Biochemist: The target is a bacterial GGDEF domain-containing protein: MEFSNDGIRDSLTGLMAPSLFYESADRLRSWADRKGESLALIAIDAENCDADQLISVARGMTAELRGGDLLTRIGQQKFALLLLGDRSSAGHVIFRLENTIKPRLSFRSIELDQGESIASALNRLNI

The starting minibinder is: MSKALKKREKAWEEMLAAAEQVVKELPVKQVLFEFKRDHETKERRIIIKVELESGEIITYKYEAVEEDN

The two are predicted to dock like this:
């Protein structure tokens, strides 16, 4: 299935569309900066997943996340996850996702610098 | 959790602790995690790259072959 969305929702997975993710992430970043909270960005590659597997992956990840965490499908087989937490928290989330989600996934993650834009953080992960 | 998973998590924790010490002592530009799986060889890799402001990269790596059940 092609990567398609209406700017609000991803048609395949029902996740927020990238544009809504960017807007929500900017608000979360601003809040976290004011509170001195850490943010981590995780790029998730679902290479070789078909449409049904992508739906299952999106559902499984959503079930493992807290309400403040932001998840979007940012490419046909790629997801971006913005997590309220530090590097240690990001690692624990990744281990939990690996243990819970059956399709094979690859992860890359960074912690955002204070005041770093979401665009800058995405660029650091080449997504 | 299997023995292999526990070893992988412990290795990551040790590598992260080492990387965090570098972050405390040196001017670090970023720390990048990579968790990769090879479909053909069943190899799992955990990589932590600490990029210094100088451009130097300190790399911590753990590799293990996945076990069947």
């Amino acid at each position: 299935m092609e990567f398609s969305n209406d700017g609000i929702r991803d048609s395949l997975t029902g996740l927020m569309a990238p544009s809504l993710f960017y807007e929500s992430a900017d608000r979360l970043r601003s809040w976290a900066d004011r509170k001195g909270e850490s943010l981590a960005l995780i790029a998730i590659d679902a290479e070789n997943c078909d449409a049904d597997q992508l739906i299952s992956v999106a559902r499984g990840m959503t079930a493992e996340l807290r309400g403040g965490d932001l998840l979007t499908r940012i490419g046909q087989q790629k997801f971006a996850l913005l997590l309220l937490g530090d590097r240690s928290s990001a690692g624990h989330v990744i281990f939990r996702l690996e243990n819970t989600i059956k399709p094979r996934l690859s992860f890359r993650s960074i912690e955002l610098d204070q005041g770093e834009s979401i665009a800058s953080a995405l660029n650091r992960l080449n997504i | 959790m299997s023995k292999a998973l526990k070893k992988r998590e412990k290795a990551w924790e040790e590598m992260l602790a080492a990387a965090e010490q570098v972050v405390k002592e040196l001017p670090v530009k970023q720390v990048l995690f990579e968790f990769k799986r090879d479909h053909e060889t069943k190899e799992r890799r955990i990589i932590i790259k600490v990029e210094l402001e100088s451009g130097e990269i300190i790399t911590y790596k753990y590799e293990a072959v996945e076990e069947d059940n």

Structural biologist: The structures and binding outcomes here are all computed, with no affinity measurements behind them.

Biochemist: How does a candidate with the binder mutations Val31→Asp/Ile46→Asn fare?

Structural biologist: Predicted binding is far weaker. Originally, Val31 on the binder's first strand rests against target Arg87, and Ile46 on its second against target Phe95. With both made polar, no reliable complex emerges, plausibly because hydrophobic packing is lost.

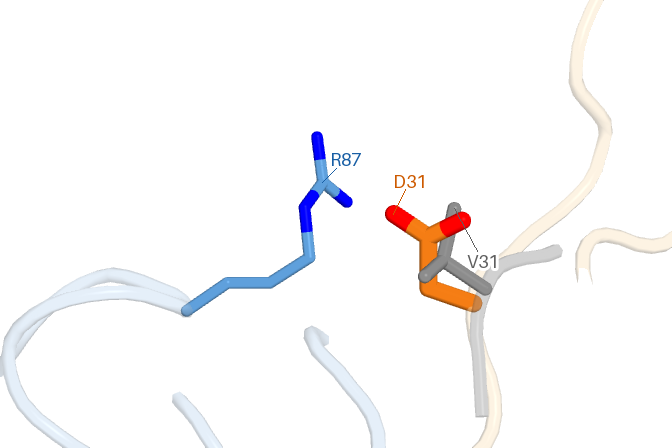
Val31→Asp overlaid on the starting pose near target Arg87, with the old side chain gray, the new one orange and target residues blue. Here and below, any dashes link polar atoms that lie close in one sampled model; only those that persist from model to model count as bonds in the text.

Biochemist: What about Phe33→Tyr/Phe35→Leu/Arg44→Glu, also on the strands?

Structural biologist: It comes out far behind in the prediction, with no dependable pose. Binder Phe33 and Phe35 normally pair backbones with target Ser109 and Phe107, and the Phe35 ring meets target Ile94, Phe95 and Phe107. Leucine may underfill that patch, and binder Glu44 might repel target Glu98, which Arg44 only grazes.

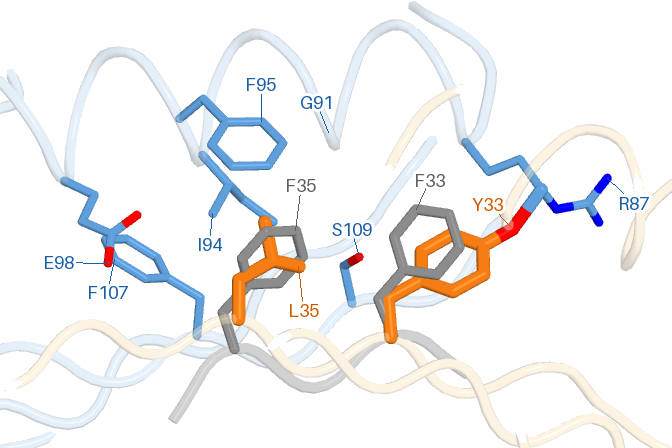
Phe33→Tyr/Phe35→Leu among target Arg87, Ile94, Phe95, Phe107 and Ser109.

Biochemist: And Leu16→Tyr/Phe33→Asn/Phe35→Ile?

Structural biologist: The modelled interface deteriorates. Tyr16, on the binder's helix, touches target Arg87 as well as Ser88, and Ile35 keeps the phenylalanine's partners. Asn33 retains the backbone bond but stops packing against target Arg87 and Ser109. No single mutation can be blamed.

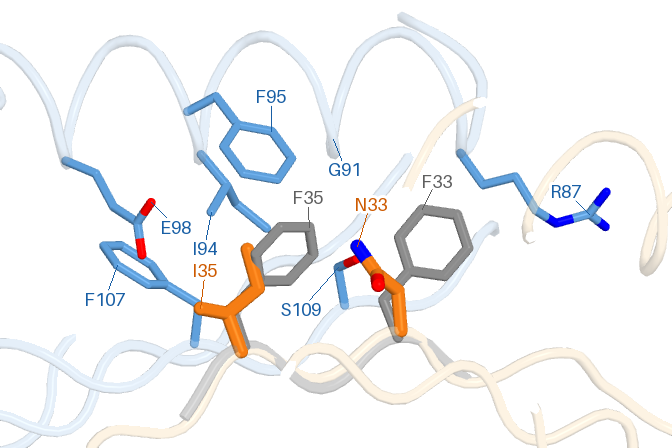
Phe33→Asn/Phe35→Ile with target Arg87, Ile94, Phe95, Phe107 and Ser109.

Biochemist: What does Glu9→Met/Glu34→Ile/Lys36→Thr do?

Structural biologist: It is predicted to boost binding and becomes the working design. Binder position 9, on the helix, still meets target Phe95; on the strand, 34 still meets target Arg108 and 36 skims target Ser106. Methionine may suit an aromatic neighbour better than glutamate does, and binder Leu5 now reaches Phe95 too, but the credit can't be divided.

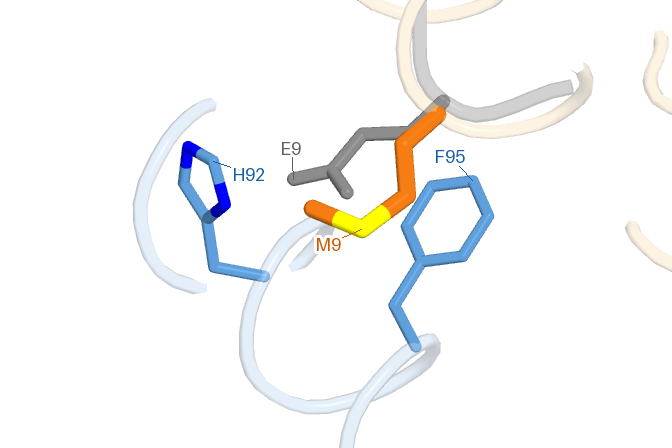
Glu9→Met beside target His92 and Phe95.

Biochemist: From there, how about Lys29→Arg/Val31→Lys/Phe35→Leu?

Structural biologist: Predicted binding is much weaker, and the binder can't be placed reliably. Its Lys29 only brushes target Asp113, so the likelier causes are a positive charge beside target Arg87, where Val31 packs, and removal of the Phe35 ring from the hydrophobic patch.

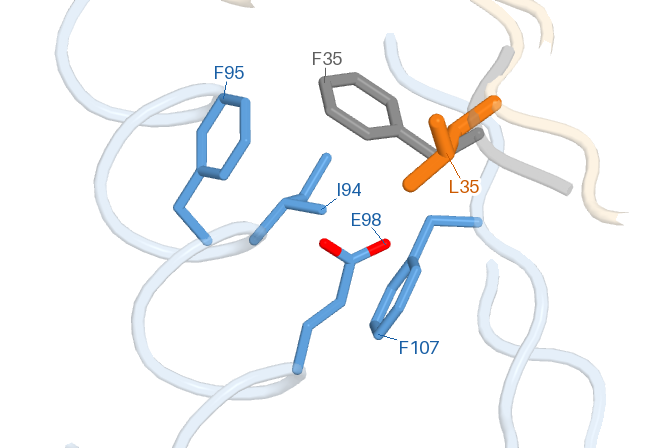
Phe35→Leu overlaid on the working design's pose, near target Ile94, Phe95 and Phe107.

Biochemist: And Trp12→Tyr alone?

Structural biologist: That is predicted to be deleterious. Both rings reach from the helix to target Gly91 and Phe95, and tyrosine even adds a hydrogen bond to the target's Arg87 backbone. The broader indole probably covers the surface over the glycine better.

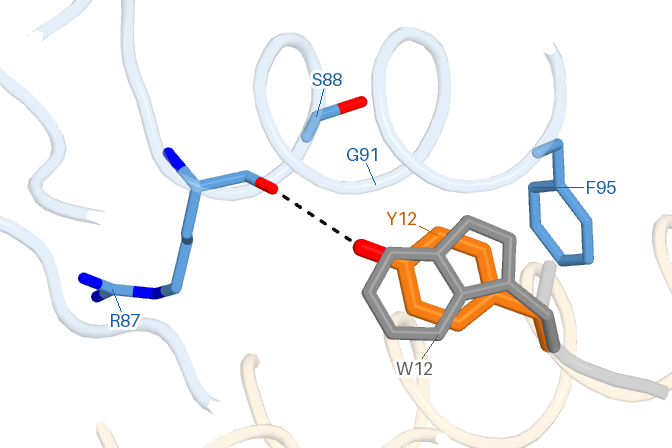
Trp12→Tyr with target Arg87, Ser88, Gly91 and Phe95.

Biochemist: What happens with Glu20→Gln/Lys29→Glu?

Structural biologist: The modelled interface deteriorates sharply. Glu20 on the binder's helix forms a salt bridge with target Arg87, whereas neither new residue holds a consistent contact. Since Lys29 is peripheral, losing that charge pair is the likelier explanation.

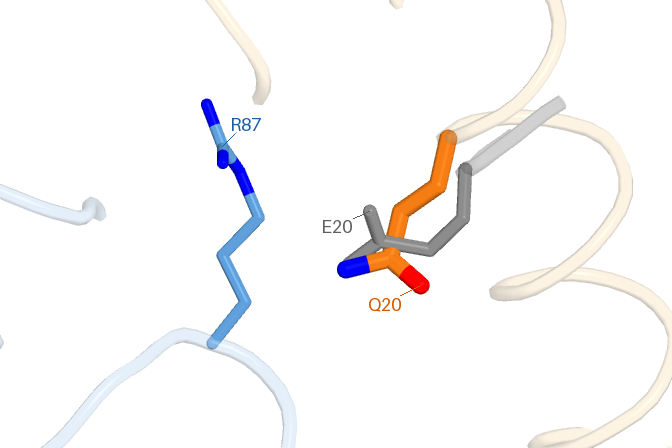
Glu20→Gln beside target Arg87.

Biochemist: How does Phe33→Trp compare?

Structural biologist: It comes out behind in the prediction. Tryptophan keeps the contacts with target Arg87 and Ser109 and adds Ala90, Ile110 and Glu111. Those contacts don't explain the result, though the larger ring may fit awkwardly.

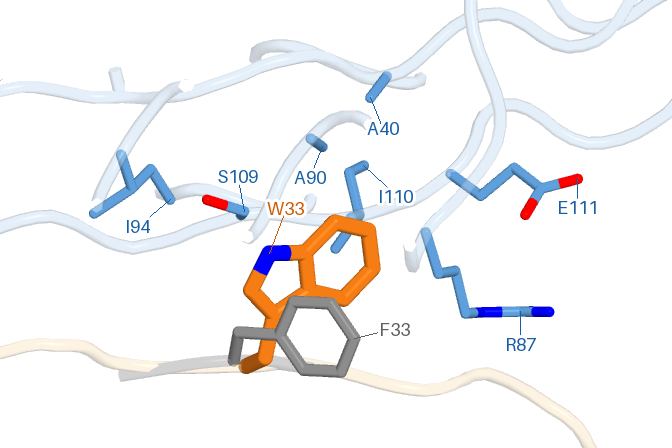
Phe33→Trp among target Arg87, Ala90, Ser109, Ile110 and Glu111.

Biochemist: And Arg8→Val, on the helix?

Structural biologist: It is predicted to diminish binding greatly, leaving no trustworthy pose. Binder Arg8 lies against target Phe95 and forms a salt bridge with target Glu98. Valine lacks that reach and charge, and its branched side chain is unfavorable in helices, so the cause could be lost contacts, a less stable helix or both.

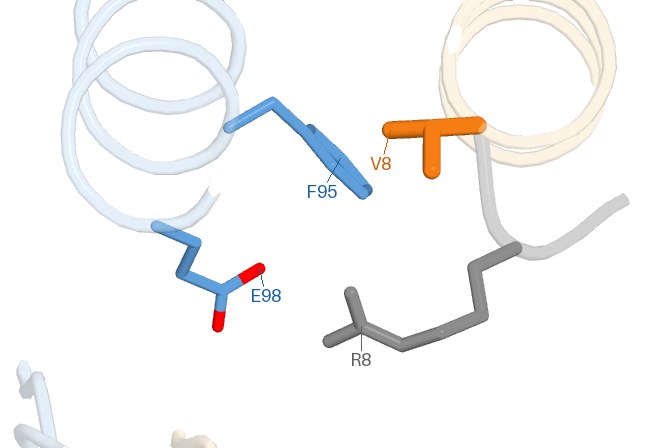
Arg8→Val overlaid on the working design's pose, near target Phe95 and Glu98.

Biochemist: What about Trp12→Gln/Phe35→His?

Structural biologist: Predicted binding is far weaker, with no convincing complex. The original binder residues both touch target Phe95, one from the helix and one from the strand. Smaller, more polar replacements presumably dismantle that hydrophobic cluster.

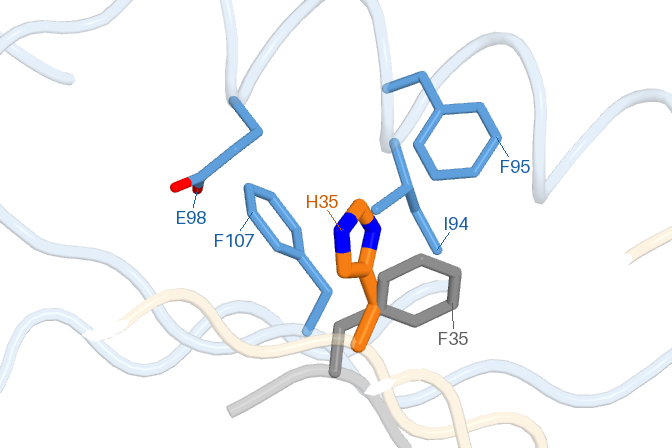
Phe35→His with target Ile94, Phe95, Glu98 and Phe107.

Biochemist: How does Phe33→Gln fare?

Structural biologist: The modelled interface improves, making this the working design. Glutamine gives up the ring's packing, keeps the backbone pairing with target Ser109 and adds a hydrogen bond to the backbone of target Arg87. Its length may be what counts, as the shorter asparagine shows no such bond in the earlier candidate.

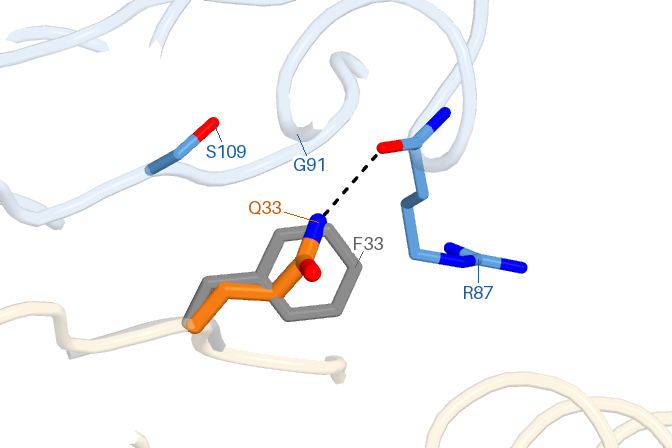
Phe33→Gln near target Arg87, Gly91 and Ser109.

Biochemist: And Arg8→Ala/Arg37→Phe?

Structural biologist: The pair is predicted to be beneficial, and both mutations join the working design. Binder Ala8 loses the salt bridge to target Glu98 and scarcely reaches Phe95. On the strand, though, Arg37 sits close to the like charge of target Arg104, while Phe37 leans on Glu98 instead, and binder Asp38 now contacts Arg104. Relieving that repulsion may outweigh the loss. Arg8 is thus dispensable in this setting, perhaps also because alanine suits a helix better than valine.

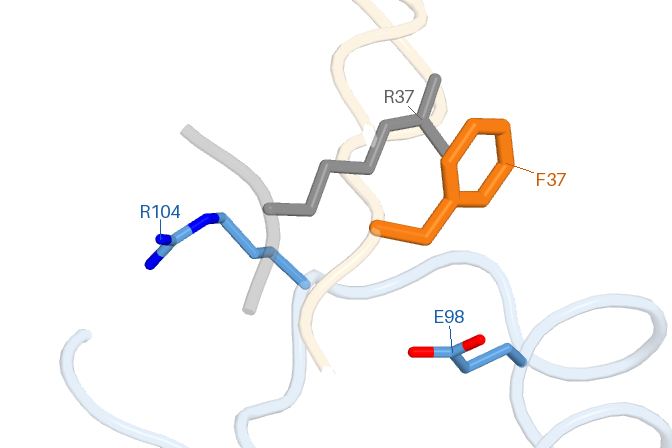
Arg37→Phe with target Glu98 and Arg104.

Biochemist: What does Ile34→Glu do?

Structural biologist: It is predicted to be neutral, so Ile34 stays. Isoleucine packs against target Arg108, while glutamate only skims it and Phe107, and binder Asp38 loses its salt bridge to target Arg104. The side chain at 34 seems to matter little.

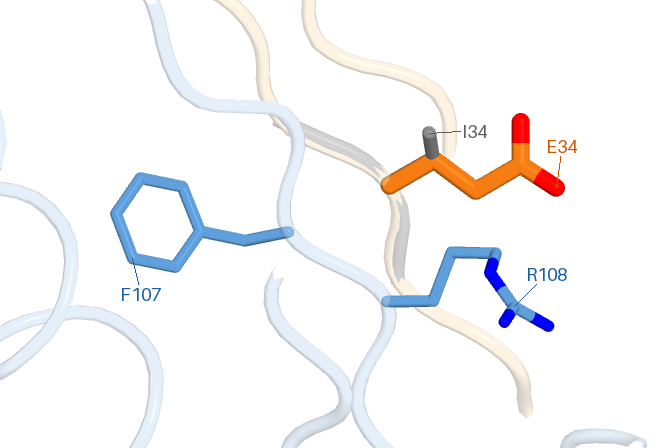
Ile34→Glu beside target Phe107 and Arg108.

Biochemist: How about Leu16→Phe/Glu20→Asp/Thr36→Met?

Structural biologist: Predicted binding is about the same, and the working design stands. Binder Phe16 still covers target Arg87 and Ser88, and Asp20 preserves the salt bridge, suggesting that charge matters more than length there. Position 36 keeps its backbone hydrogen bond to target Glu98 while its packing shifts from target Ser106 to Arg104.

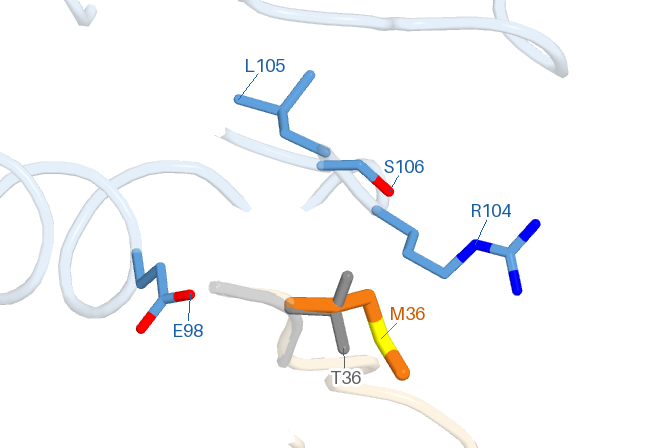
Thr36→Met near target Glu98, Arg104, Leu105 and Ser106.

Biochemist: And Leu5→Gln/Ile34→Leu?

Structural biologist: That candidate comes out level in the prediction and isn't carried forward. Binder position 5 trades packing against target Phe95 for a hydrogen bond and packing with target Asn99, possibly an even exchange. Leu34 meets target Arg108 as isoleucine does.

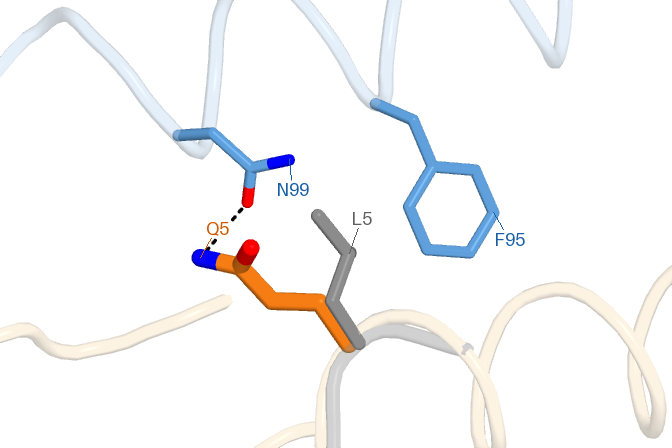
Leu5→Gln with target Phe95 and Asn99.

Biochemist: What happens with Glu20→Phe/Leu32→Lys/His39→Phe?

Structural biologist: It falls far behind in the prediction, without a credible pose. Phe20 can't form the salt bridge to target Arg87, and Lys32 puts a positive charge where leucine rests on target Arg108. In the binder's loop, His39 hydrogen-bonds to the backbone of target Glu98 and Ile101, which a phenyl ring cannot do. Any of these could contribute.

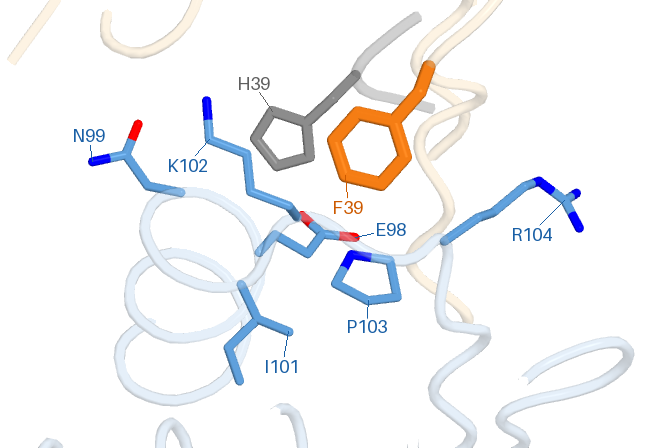
His39→Phe overlaid on the working design's pose, near target Glu98, Asn99, Ile101 and Lys102.

Biochemist: Which design is best overall?

Structural biologist: The one carrying Arg8→Ala/Glu9→Met/Phe33→Gln/Glu34→Ile/Lys36→Thr/Arg37→Phe, with predicted binding far stronger than the starting design's. Its sequence is: MSKALKKAMKAWEEMLAAAEQVVKELPVKQVLQIFTFDHETKERRIIIKVELESGEIITYKYEAVEEDN

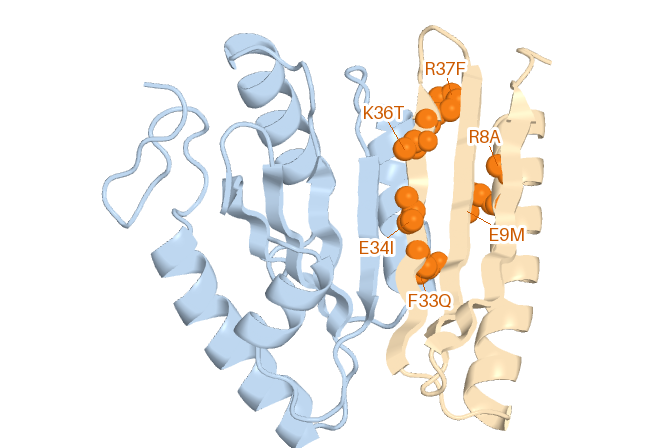
The final complex, with the target pale blue, the binder pale orange and side chains that differ from the start as orange spheres.

Biochemist: So what does this target want from a binder?

Structural biologist: The predictions favor a binder strand pairing with target Ser109 and Phe107 through positions 33 and 35, and a hydrophobic cluster around target Phe95 built from Trp12 and Phe35, joined by Met9 and Ile46. Around target Arg87, they favor an acidic residue at binder position 20, a nonpolar one at 31 and glutamine at 33. Toward target Glu98 and Arg104, they favor phenylalanine at 37, seen together with alanine at 8, and probably a hydrogen-bonding histidine at 39.

Binder positions 5, 16, 34 and 36 appear to tolerate some variation. The predictions argue against smaller or more polar residues at 12 and 35, tryptophan at 33, valine at 8, losing the charge at 20, and positive charges facing the target's arginines, though several of those lessons rest on combined mutations.